The target is a Rap1a immunity protein domain-containing protein from Hoeflea marina: MWKLAGMVLALVFSVGAAEEPKVTVGEWLTSMDQSEQEIWFAISGKSLDAANEYLKFKSQPPLFCIPPELDFNGTRYRSLFIELIKQHPEIASKDATEFEPFLLIALRNAFQCPSSK

The starting binder is an antibody Fv: VH: QVQLQQSGADLVRPGASVKLSCTASGFTLAYYKMHWVKQRPEQGLEWIGRILRLAGETKYAPKFQDKATLTADTSSNTAYLQLSSLTSEDTAVYYCGRGNALNSWGQGTTLTVSS VL: DIVMTQSQKLMSTSVGDRVSITCKASQIVDDQLAWYQQKPGQSPKPLIYLETTRHTGVPDRFTGSGSGTDFTLTINNVQSDDLADYFCLQYFSVPRTFGAGTKLELK

Here is the predicted structure of the unmutated complex.
Amino acid sequence: MWKLAGMVLALVFSVGAAEEPKVTVGEWLTSMDQSEQEIWFAISGKSLDAANEYLKFKSQPPLFCIPPELDFNGTRYRSLFIELIKQHPEIASKDATEFEPFLLIALRNAFQCPSSK
Amino acid sequence: QVQLQQSGADLVRPGASVKLSCTASGFTLAYYKMHWVKQRPEQGLEWIGRILRLAGETKYAPKFQDKATLTADTSSNTAYLQLSSLTSEDTAVYYCGRGNALNSWGQGTTLTVSS
Amino acid sequence: DIVMTQSQKLMSTSVGDRVSITCKASQIVDDQLAWYQQKPGQSPKPLIYLETTRHTGVPDRFTGSGSGTDFTLTINNVQSDDLADYFCLQYFSVPRTFGAGTKLELK
Repeated sequence: MWKLAGMVLALVFSVGAAEEPKVTVGEWLTSMDQSEQEIWFAISGKSLDAANEYLKFKSQPPLFCIPPELDFNGTRYRSLFIELIKQHPEIASKDATEFEPFLLIALRNAFQCPSSK
Repeated sequence: QVQLQQSGADLVRPGASVKLSCTASGFTLAYYKMHWVKQRPEQGLEWIGRILRLAGETKYAPKFQDKATLTADTSSNTAYLQLSSLTSEDTAVYYCGRGNALNSWGQGTTLTVSS
Repeated sequence: DIVMTQSQKLMSTSVGDRVSITCKASQIVDDQLAWYQQKPGQSPKPLIYLETTRHTGVPDRFTGSGSGTDFTLTINNVQSDDLADYFCLQYFSVPRTFGAGTKLELK
């Protein structure tokens, strides 16, 4: 009885676990208040900046080059991302887990690094 | 497919209470901010409040603070709007919606408060 | 409370025209602005969120624009199916507030 219930439960879990819908970038943004969004953008932006600093430490080309006089925060990271969506509306339909790669694209577009000679 | 199914029309007397329901299918209701909206022809759309069951958070418009109580039941995937001390001013269509931008709406429940 | 003002309660148009429905916020609401279409006896249908982003399935002849307090829904090449009420919503702050609506009808 309980072993048979375990097999039935495993089948149900397999199907049920796969049924949760994809959360799009647009849905993810509208699930949060703006202050909550800005916290997420601050965390992700600082993580990308830390990766950038590691590349500089290893004498590798950085991914983007924010001018040192700008103090980037969650509000500014969010603003870049929203501008990217305005230019490329299809981003709003992408899986929300792709938000950081798109933030990186927005940073690279806004803050191109100087070329080496 | 995301769907919100609301309870049927109700006719109630002044002074009573009523509990309206909004059952979600295609998503787990507890993970989303669920909102309630009142619509009357002369007053337009009025936001009542929202609940985020997962965080145990509710927020109400000041006008509805003493009128409305929002709850949700995770086992039935259903949000509830309870309206107390009913008057003729509570006669309206009531909608539930998902997300801060109300990206999905229920079909609405007509409440009539009549002596 | 942020008051959302739709100054045009009624607009008359013809099929094929371009119409602009306006919504003004009493305070800055940033990009947290949505538009809805509603026909008699139906629930509101989402059109636009984040000021400019069309909801899935909304034709590209519906466009949103704005500037933090002044917002516009533009309908190009109006079809008979577009004759409805249109509402804006700010979701920047609590309480969320709606405009009073603009009815679009045939001349």

The site is mostly helical. One stretch runs from Gly26 to Gln37, with Thr30 among the acidic Glu27, Asp33 and Glu36. Another, from Arg78 to Ala92, offers the basic Arg78 and Lys86 and the hydrophobic Ile82 and Ile85, while a loop contributes Glu20. Binder residues carry H: or L: for the heavy or light chain, target residues have no prefix, and numbering is sequential along each chain. All structures and binding effects described here are computed, not measured.

Step 1, L:Asp30Gly + L:Thr52Asn, comes out far behind the starting design in the prediction. Glycine removes the CDR-L1 side chain that hydrogen-bonds to Gln34, whereas L:Thr52 in CDR-L2 only grazes Lys86. The variant cannot be placed reliably, so the lost bond is just a plausible cause.

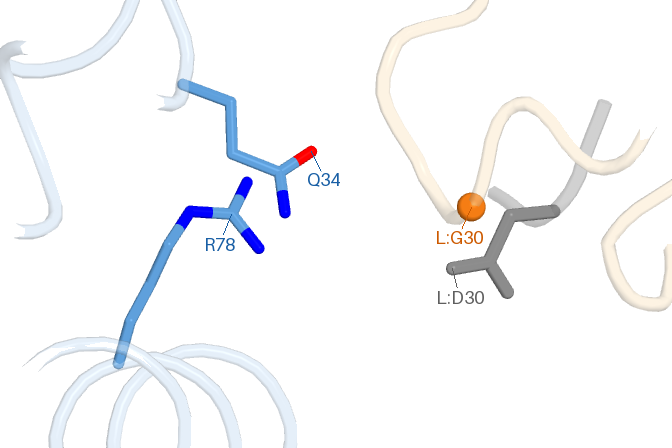
L:Asp30Gly near Gln34 and Arg78, with the old side chain gray, the new one orange and target residues blue. Throughout, dashed lines are the polar contacts of just the one model drawn; some don't hold up in repeat predictions, and the text doesn't count them.

Step 2, H:Gly26Asp + H:Arg98Ala + H:Gly99Leu + H:Asn100Tyr, gives a far poorer predicted binder with an uncertain pose. In the starting CDR-H3, H:Arg98 forms a salt bridge with Glu27, and H:Asn100 hydrogen-bonds to Asp33 and the backbones of Thr30 and Met32. Disrupting this network probably hurts, though replacing the glycines, which have little target contact, could also strain their loops.

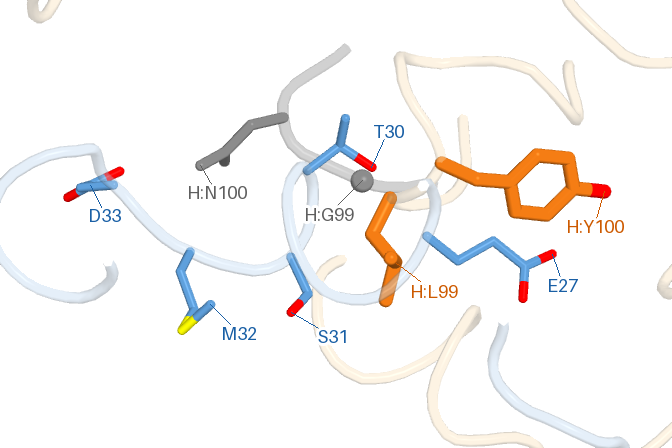
H:Asn100Tyr + H:Gly99Leu overlaid on the earlier pose, with Glu27, Thr30 and Asp33.

In step 3, H:Ala101Ser falls behind in the prediction. The alanine's methyl group in CDR-H3 rests against Thr30. Serine adds a hydroxyl that may be costly to bury without a partner, but there is no dependable structure to confirm this.

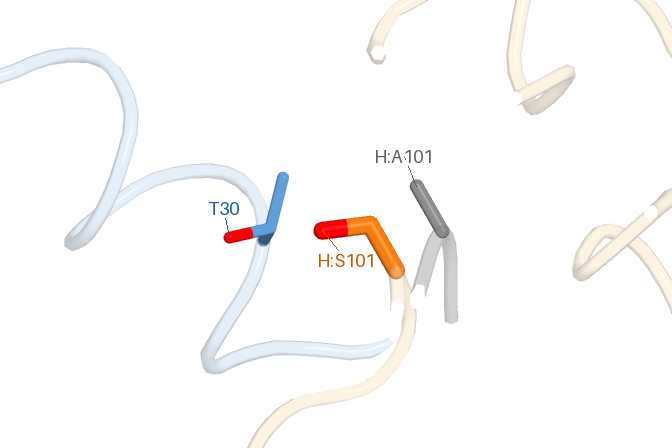
H:Ala101Ser beside Thr30.

The prediction puts step 4, L:Asp31Leu + L:Tyr49His, far behind. Leucine cannot keep the CDR-L1 salt bridge to Arg78, and histidine shrinks the framework ring lying against Gly26 and Thr30. The new contacts are uncertain, and either mutation could be responsible.

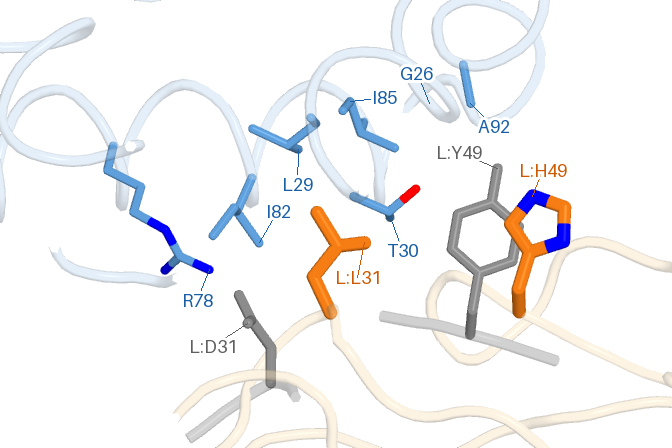
L:Asp31Leu + L:Tyr49His with Gly26, Thr30 and Arg78.

Step 5 combines L:Tyr49Phe + L:Leu50Phe + L:Thr52Pro + L:Arg96Glu and is a much poorer predicted binder. L:Arg96 in CDR-L3 pairs with Asp33, so glutamate would turn attraction into repulsion. A bulkier L:50 might also crowd Leu29, and proline might distort CDR-L2, but no trustworthy pose emerges to distinguish these effects.

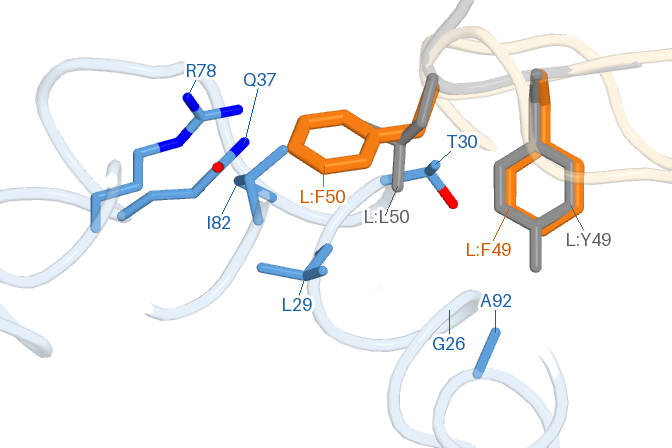
L:Tyr49Phe + L:Leu50Phe overlaid on the earlier pose, with Gly26, Leu29 and Thr30.

With L:Asp31Phe alone, step 6 comes out behind in the prediction. The salt bridge to Arg78 is forfeited, and the model cannot say where the ring settles. Hydrophobic bulk appears to be no substitute for the charge.

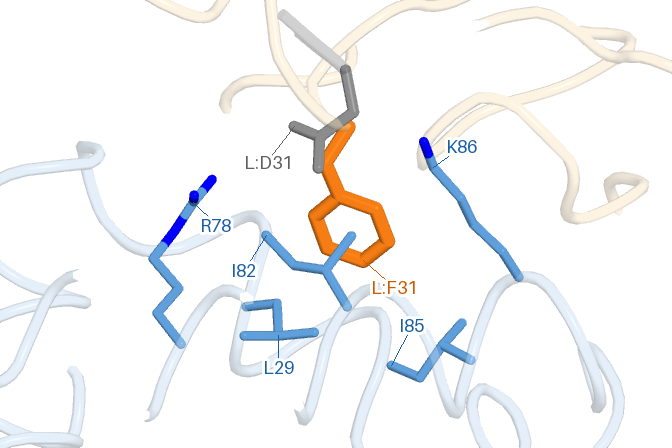
L:Asp31Phe among Arg78, Ile82, Ile85 and Lys86.

Step 7, L:Thr53Asn, yields a far poorer predicted binder. This CDR-L2 threonine only brushes Ile85 and Ala92, and the variant's placement is unresolved. Such light contacts do not explain so large a loss.

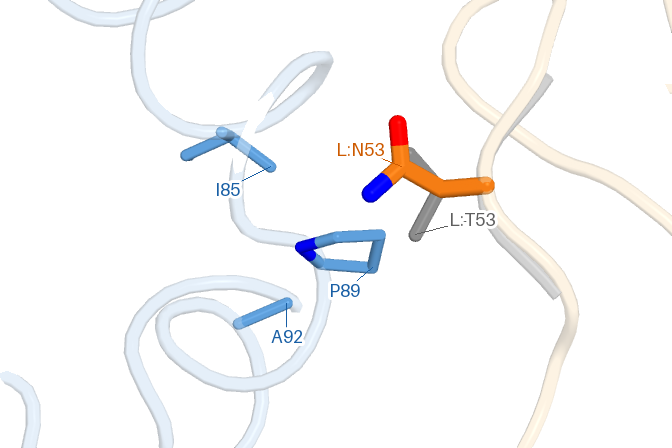
L:Thr53Asn near Ile85, Pro89 and Ala92.

In step 8, H:Asn100Asp + L:Asp30Val + L:Asp31Leu + L:Phe92Lys lands far behind in the prediction, without a reliable pose. CDR-L1 gives up its polar links to Gln34 and Arg78, while H:100 becomes acidic beside its former partner Asp33. Both changes look unfavorable, and the effect of lysine at the fringe of Gln34 cannot be separated from theirs.

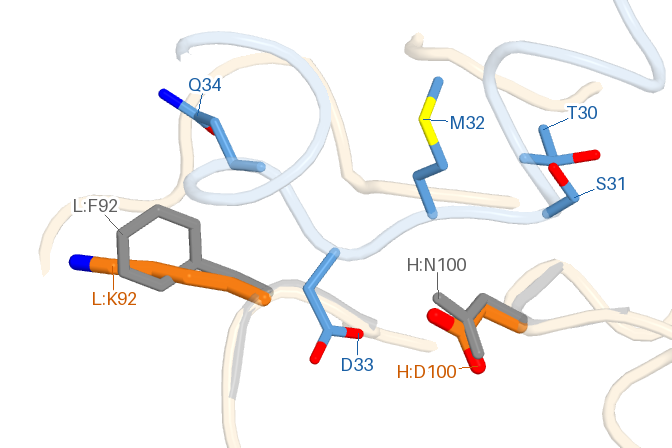
H:Asn100Asp + L:Phe92Lys overlaid on the earlier pose, with Thr30, Asp33 and Gln34.

Step 9, L:Asp31Tyr, is a far poorer predicted binder, leaving the starting design as the running best. Tyrosine's contacts are uncertain, but like phenylalanine it offers Arg78 no negative charge. That strengthens the case for the salt bridge.

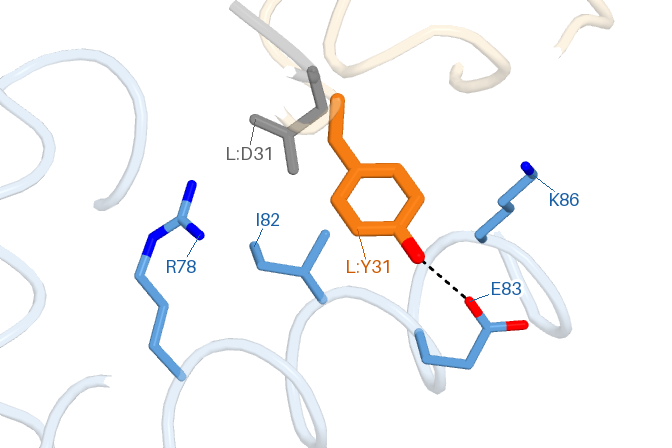
L:Asp31Tyr with Arg78, Ile82, Glu83 and Lys86.

Step 10, L:Thr53Gln + L:Phe92Leu, comes out ahead in the prediction and becomes the running best. Marginal contacts become fuller ones: L:Gln53 lies against Ile85, and L:Leu92 in CDR-L3 against Gln34. Glutamine may supply reach that threonine and asparagine lack, and leucine may fit more easily than a rigid ring. Neither can be credited alone.

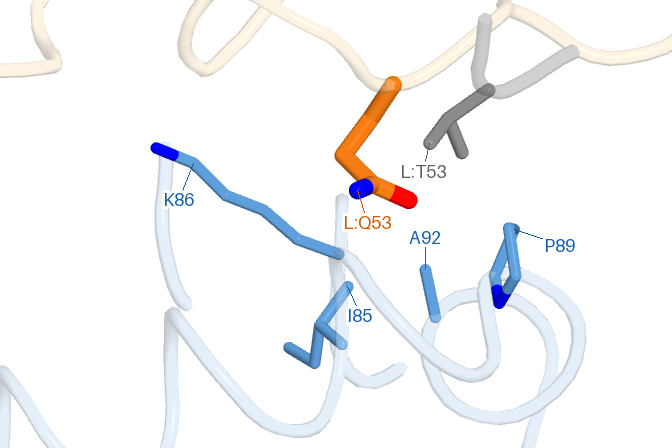
L:Thr53Gln near Ile85, Lys86, Pro89 and Ala92.

L:Gln32Asn, in step 11, is about level with the running best in the prediction and is not kept. The shorter CDR-L1 amide trades packing against Gln34 for a hydrogen bond to it, and L:Leu50 gains contact with Thr30. The exchange seems roughly even.

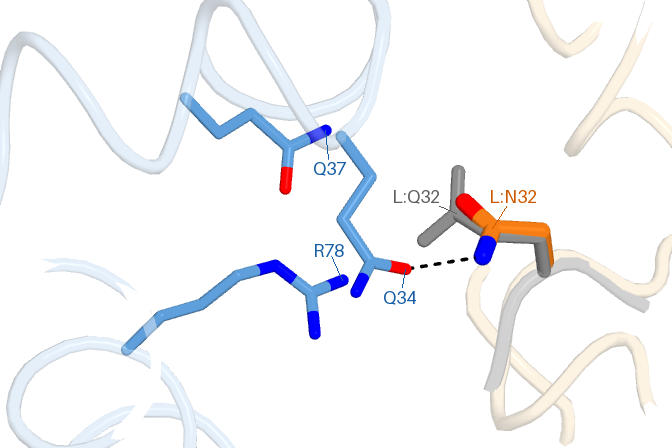
L:Gln32Asn with Gln34, Gln37 and Arg78.

Step 12, H:Tyr31Arg, makes a better predicted binder and is carried forward. The CDR-H1 tyrosine sits against Glu20, whereas arginine only skims it, so direct contact does not explain the gain. Longer-range attraction to the acidic surface is one possibility.

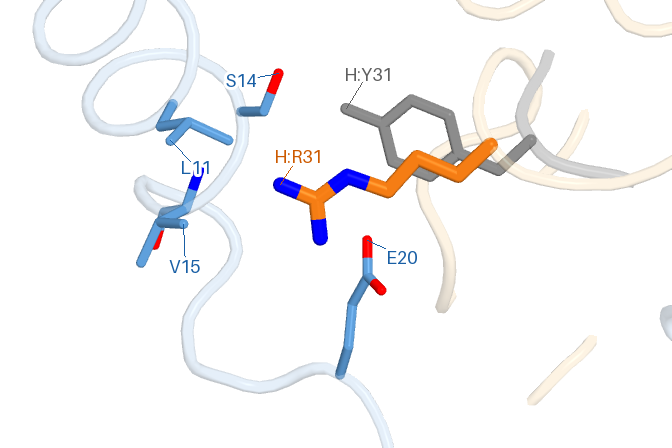
H:Tyr31Arg near Leu11, Ser14, Val15 and Glu20.

Step 13, L:Asp31Leu + L:Leu92Ile, comes out behind the running best in the prediction. L:Leu31 exchanges the Arg78 salt bridge for packing against Ile82, Ile85 and Lys86, while L:Ile92 stays on Gln34. The binder shifts and gains contacts, including a bond from H:Lys33 to the Ser31 backbone. However, H:Arg98 loses Glu27, and Thr30 loses both its contact with H:Ala101 and its backbone-to-backbone bond with H:Asn100. The new contacts apparently do not repay those losses.

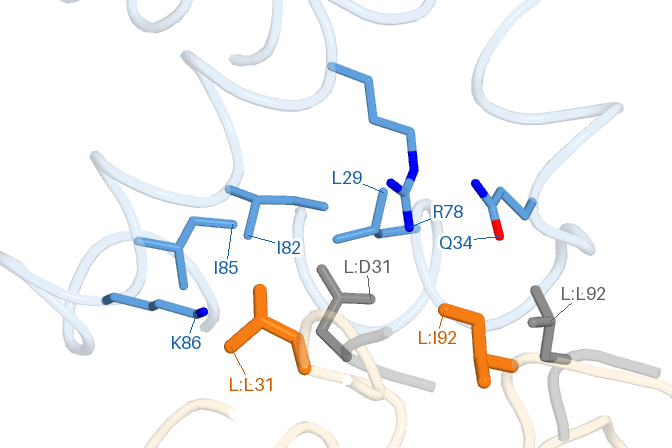
L:Asp31Leu + L:Leu92Ile with Gln34, Arg78, Ile82 and Ile85.

H:Ala101Ser returns in step 14 and is again a poorer predicted binder. Serine still meets Thr30 but makes no hydrogen bond to it, and the bonds from H:Asn103 to Thr30 and H:Thr28 to Glu20 disappear. The hydroxyl seems to unsettle the interface without adding anything.

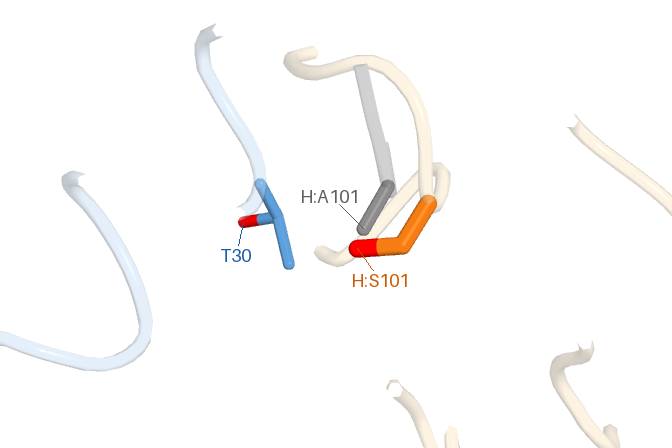
H:Ala101Ser next to Thr30.

Step 15, H:Arg31Tyr + L:Asp31Pro + L:Leu50Ser + L:Arg96Lys, drops far behind in the prediction. It reverses step 12, removes the acid facing Arg78 and the hydrophobic cover on Leu29, and shortens the partner of Asp33. With the resulting pose unclear, the loss cannot be apportioned.

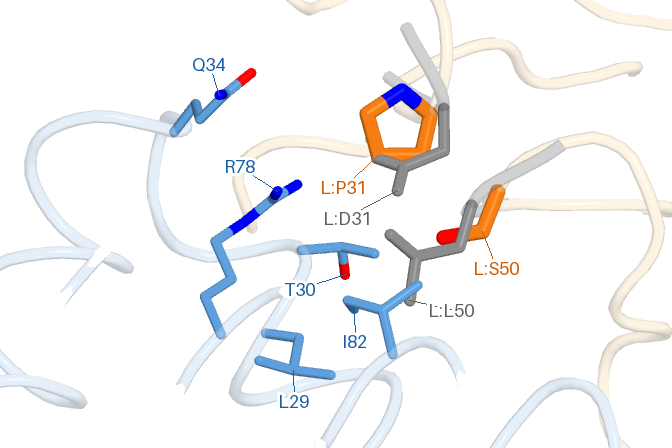
L:Asp31Pro + L:Leu50Ser with Leu29, Thr30 and Arg78.

In step 16, H:Asn100Leu + H:Ala101Leu + L:Asp30Asn + L:Gln53Trp produces a much poorer predicted binder that cannot be docked with confidence. Leucine cannot make the side-chain hydrogen bonds of H:Asn100, and the larger residues at H:101 and L:53 may crowd Thr30 and Ile85. L:Asn30 could in principle still bond to Gln34.

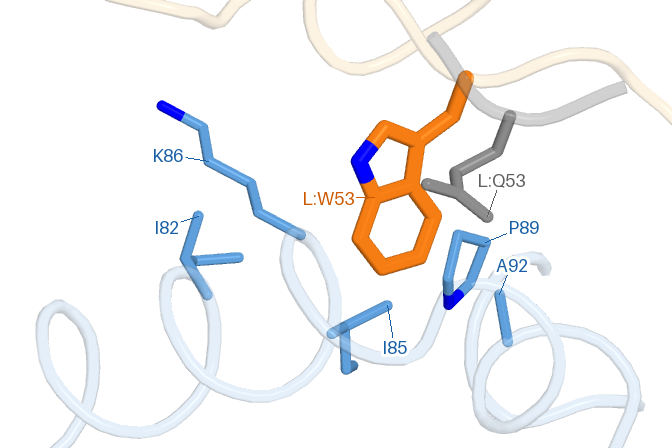
L:Gln53Trp near Ile85, Lys86, Pro89 and Ala92.

Step 17, H:Lys33Arg + H:Gly99Asn + H:Ala101Ser + H:Asn103Asp, comes out ahead in the prediction, and all four mutations are kept. Where H:Lys33 bridges Asp33 and Glu36, arginine retains Glu36 and bonds to the Ser31 backbone. H:Asn99 fills space against Thr30 and Ser31. H:Ser101 now hydrogen-bonds to Thr30, while H:103 gives up its own bond to that residue. Serine may therefore be acceptable once its hydroxyl has a partner, though no mutation's share of the gain is isolated.

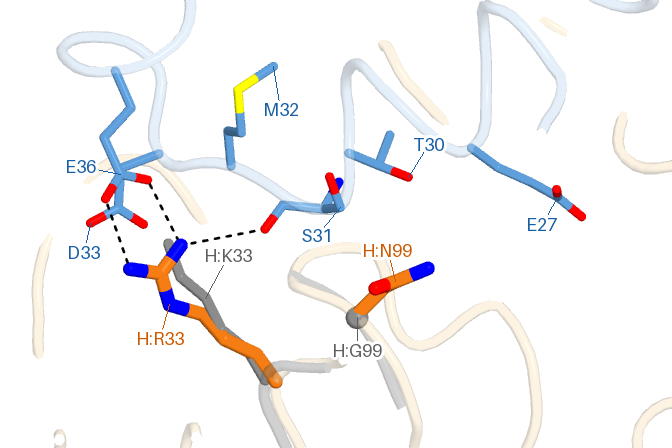
H:Lys33Arg + H:Gly99Asn with Thr30, Ser31, Asp33 and Glu36.

The overall best design, a far better predicted binder than the start, combines steps 10, 12 and 17: VH: QVQLQQSGADLVRPGASVKLSCTASGFTLARYRMHWVKQRPEQGLEWIGRILRLAGETKYAPKFQDKATLTADTSSNTAYLQLSSLTSEDTAVYYCGRNNSLDSWGQGTTLTVSS VL: DIVMTQSQKLMSTSVGDRVSITCKASQIVDDQLAWYQQKPGQSPKPLIYLETQRHTGVPDRFTGSGSGTDFTLTINNVQSDDLADYFCLQYLSVPRTFGAGTKLELK

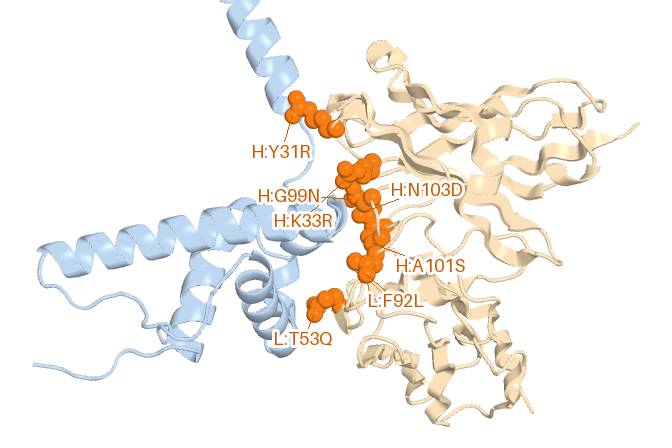
The whole final complex, with the target pale blue, the binder pale orange and the changed side chains as orange spheres.

In this confidently modelled interface, CDR-H3 gathers around Thr30. The predictions favor keeping the H:Asn100 amide and a small residue at H:101, with serine favored only alongside the other mutations of step 17. L:Tyr49 and L:Leu50 provide aromatic and aliphatic cover over Gly26, Leu29 and Thr30. Complementary charges surround this core: H:Arg98 meets Glu27, H:Arg33 meets Glu36, and H:Arg50 and L:Arg96 meet Asp33, while L:Asp31 and L:Glu51 answer Arg78 and Lys86. H:Glu57 remains near the like-charged Glu36, an untested liability.

Elsewhere, the predictions favor arginine at H:31 and the pair L:Gln53 and L:Leu92, and they accept either amide at L:32. They disfavor hydrophobic or aromatic replacements for L:Asp31, asparagine at L:53, and combinations that strip away the polar partners of Glu27, Asp33 or Gln34 or put bulky hydrophobic residues beside Thr30.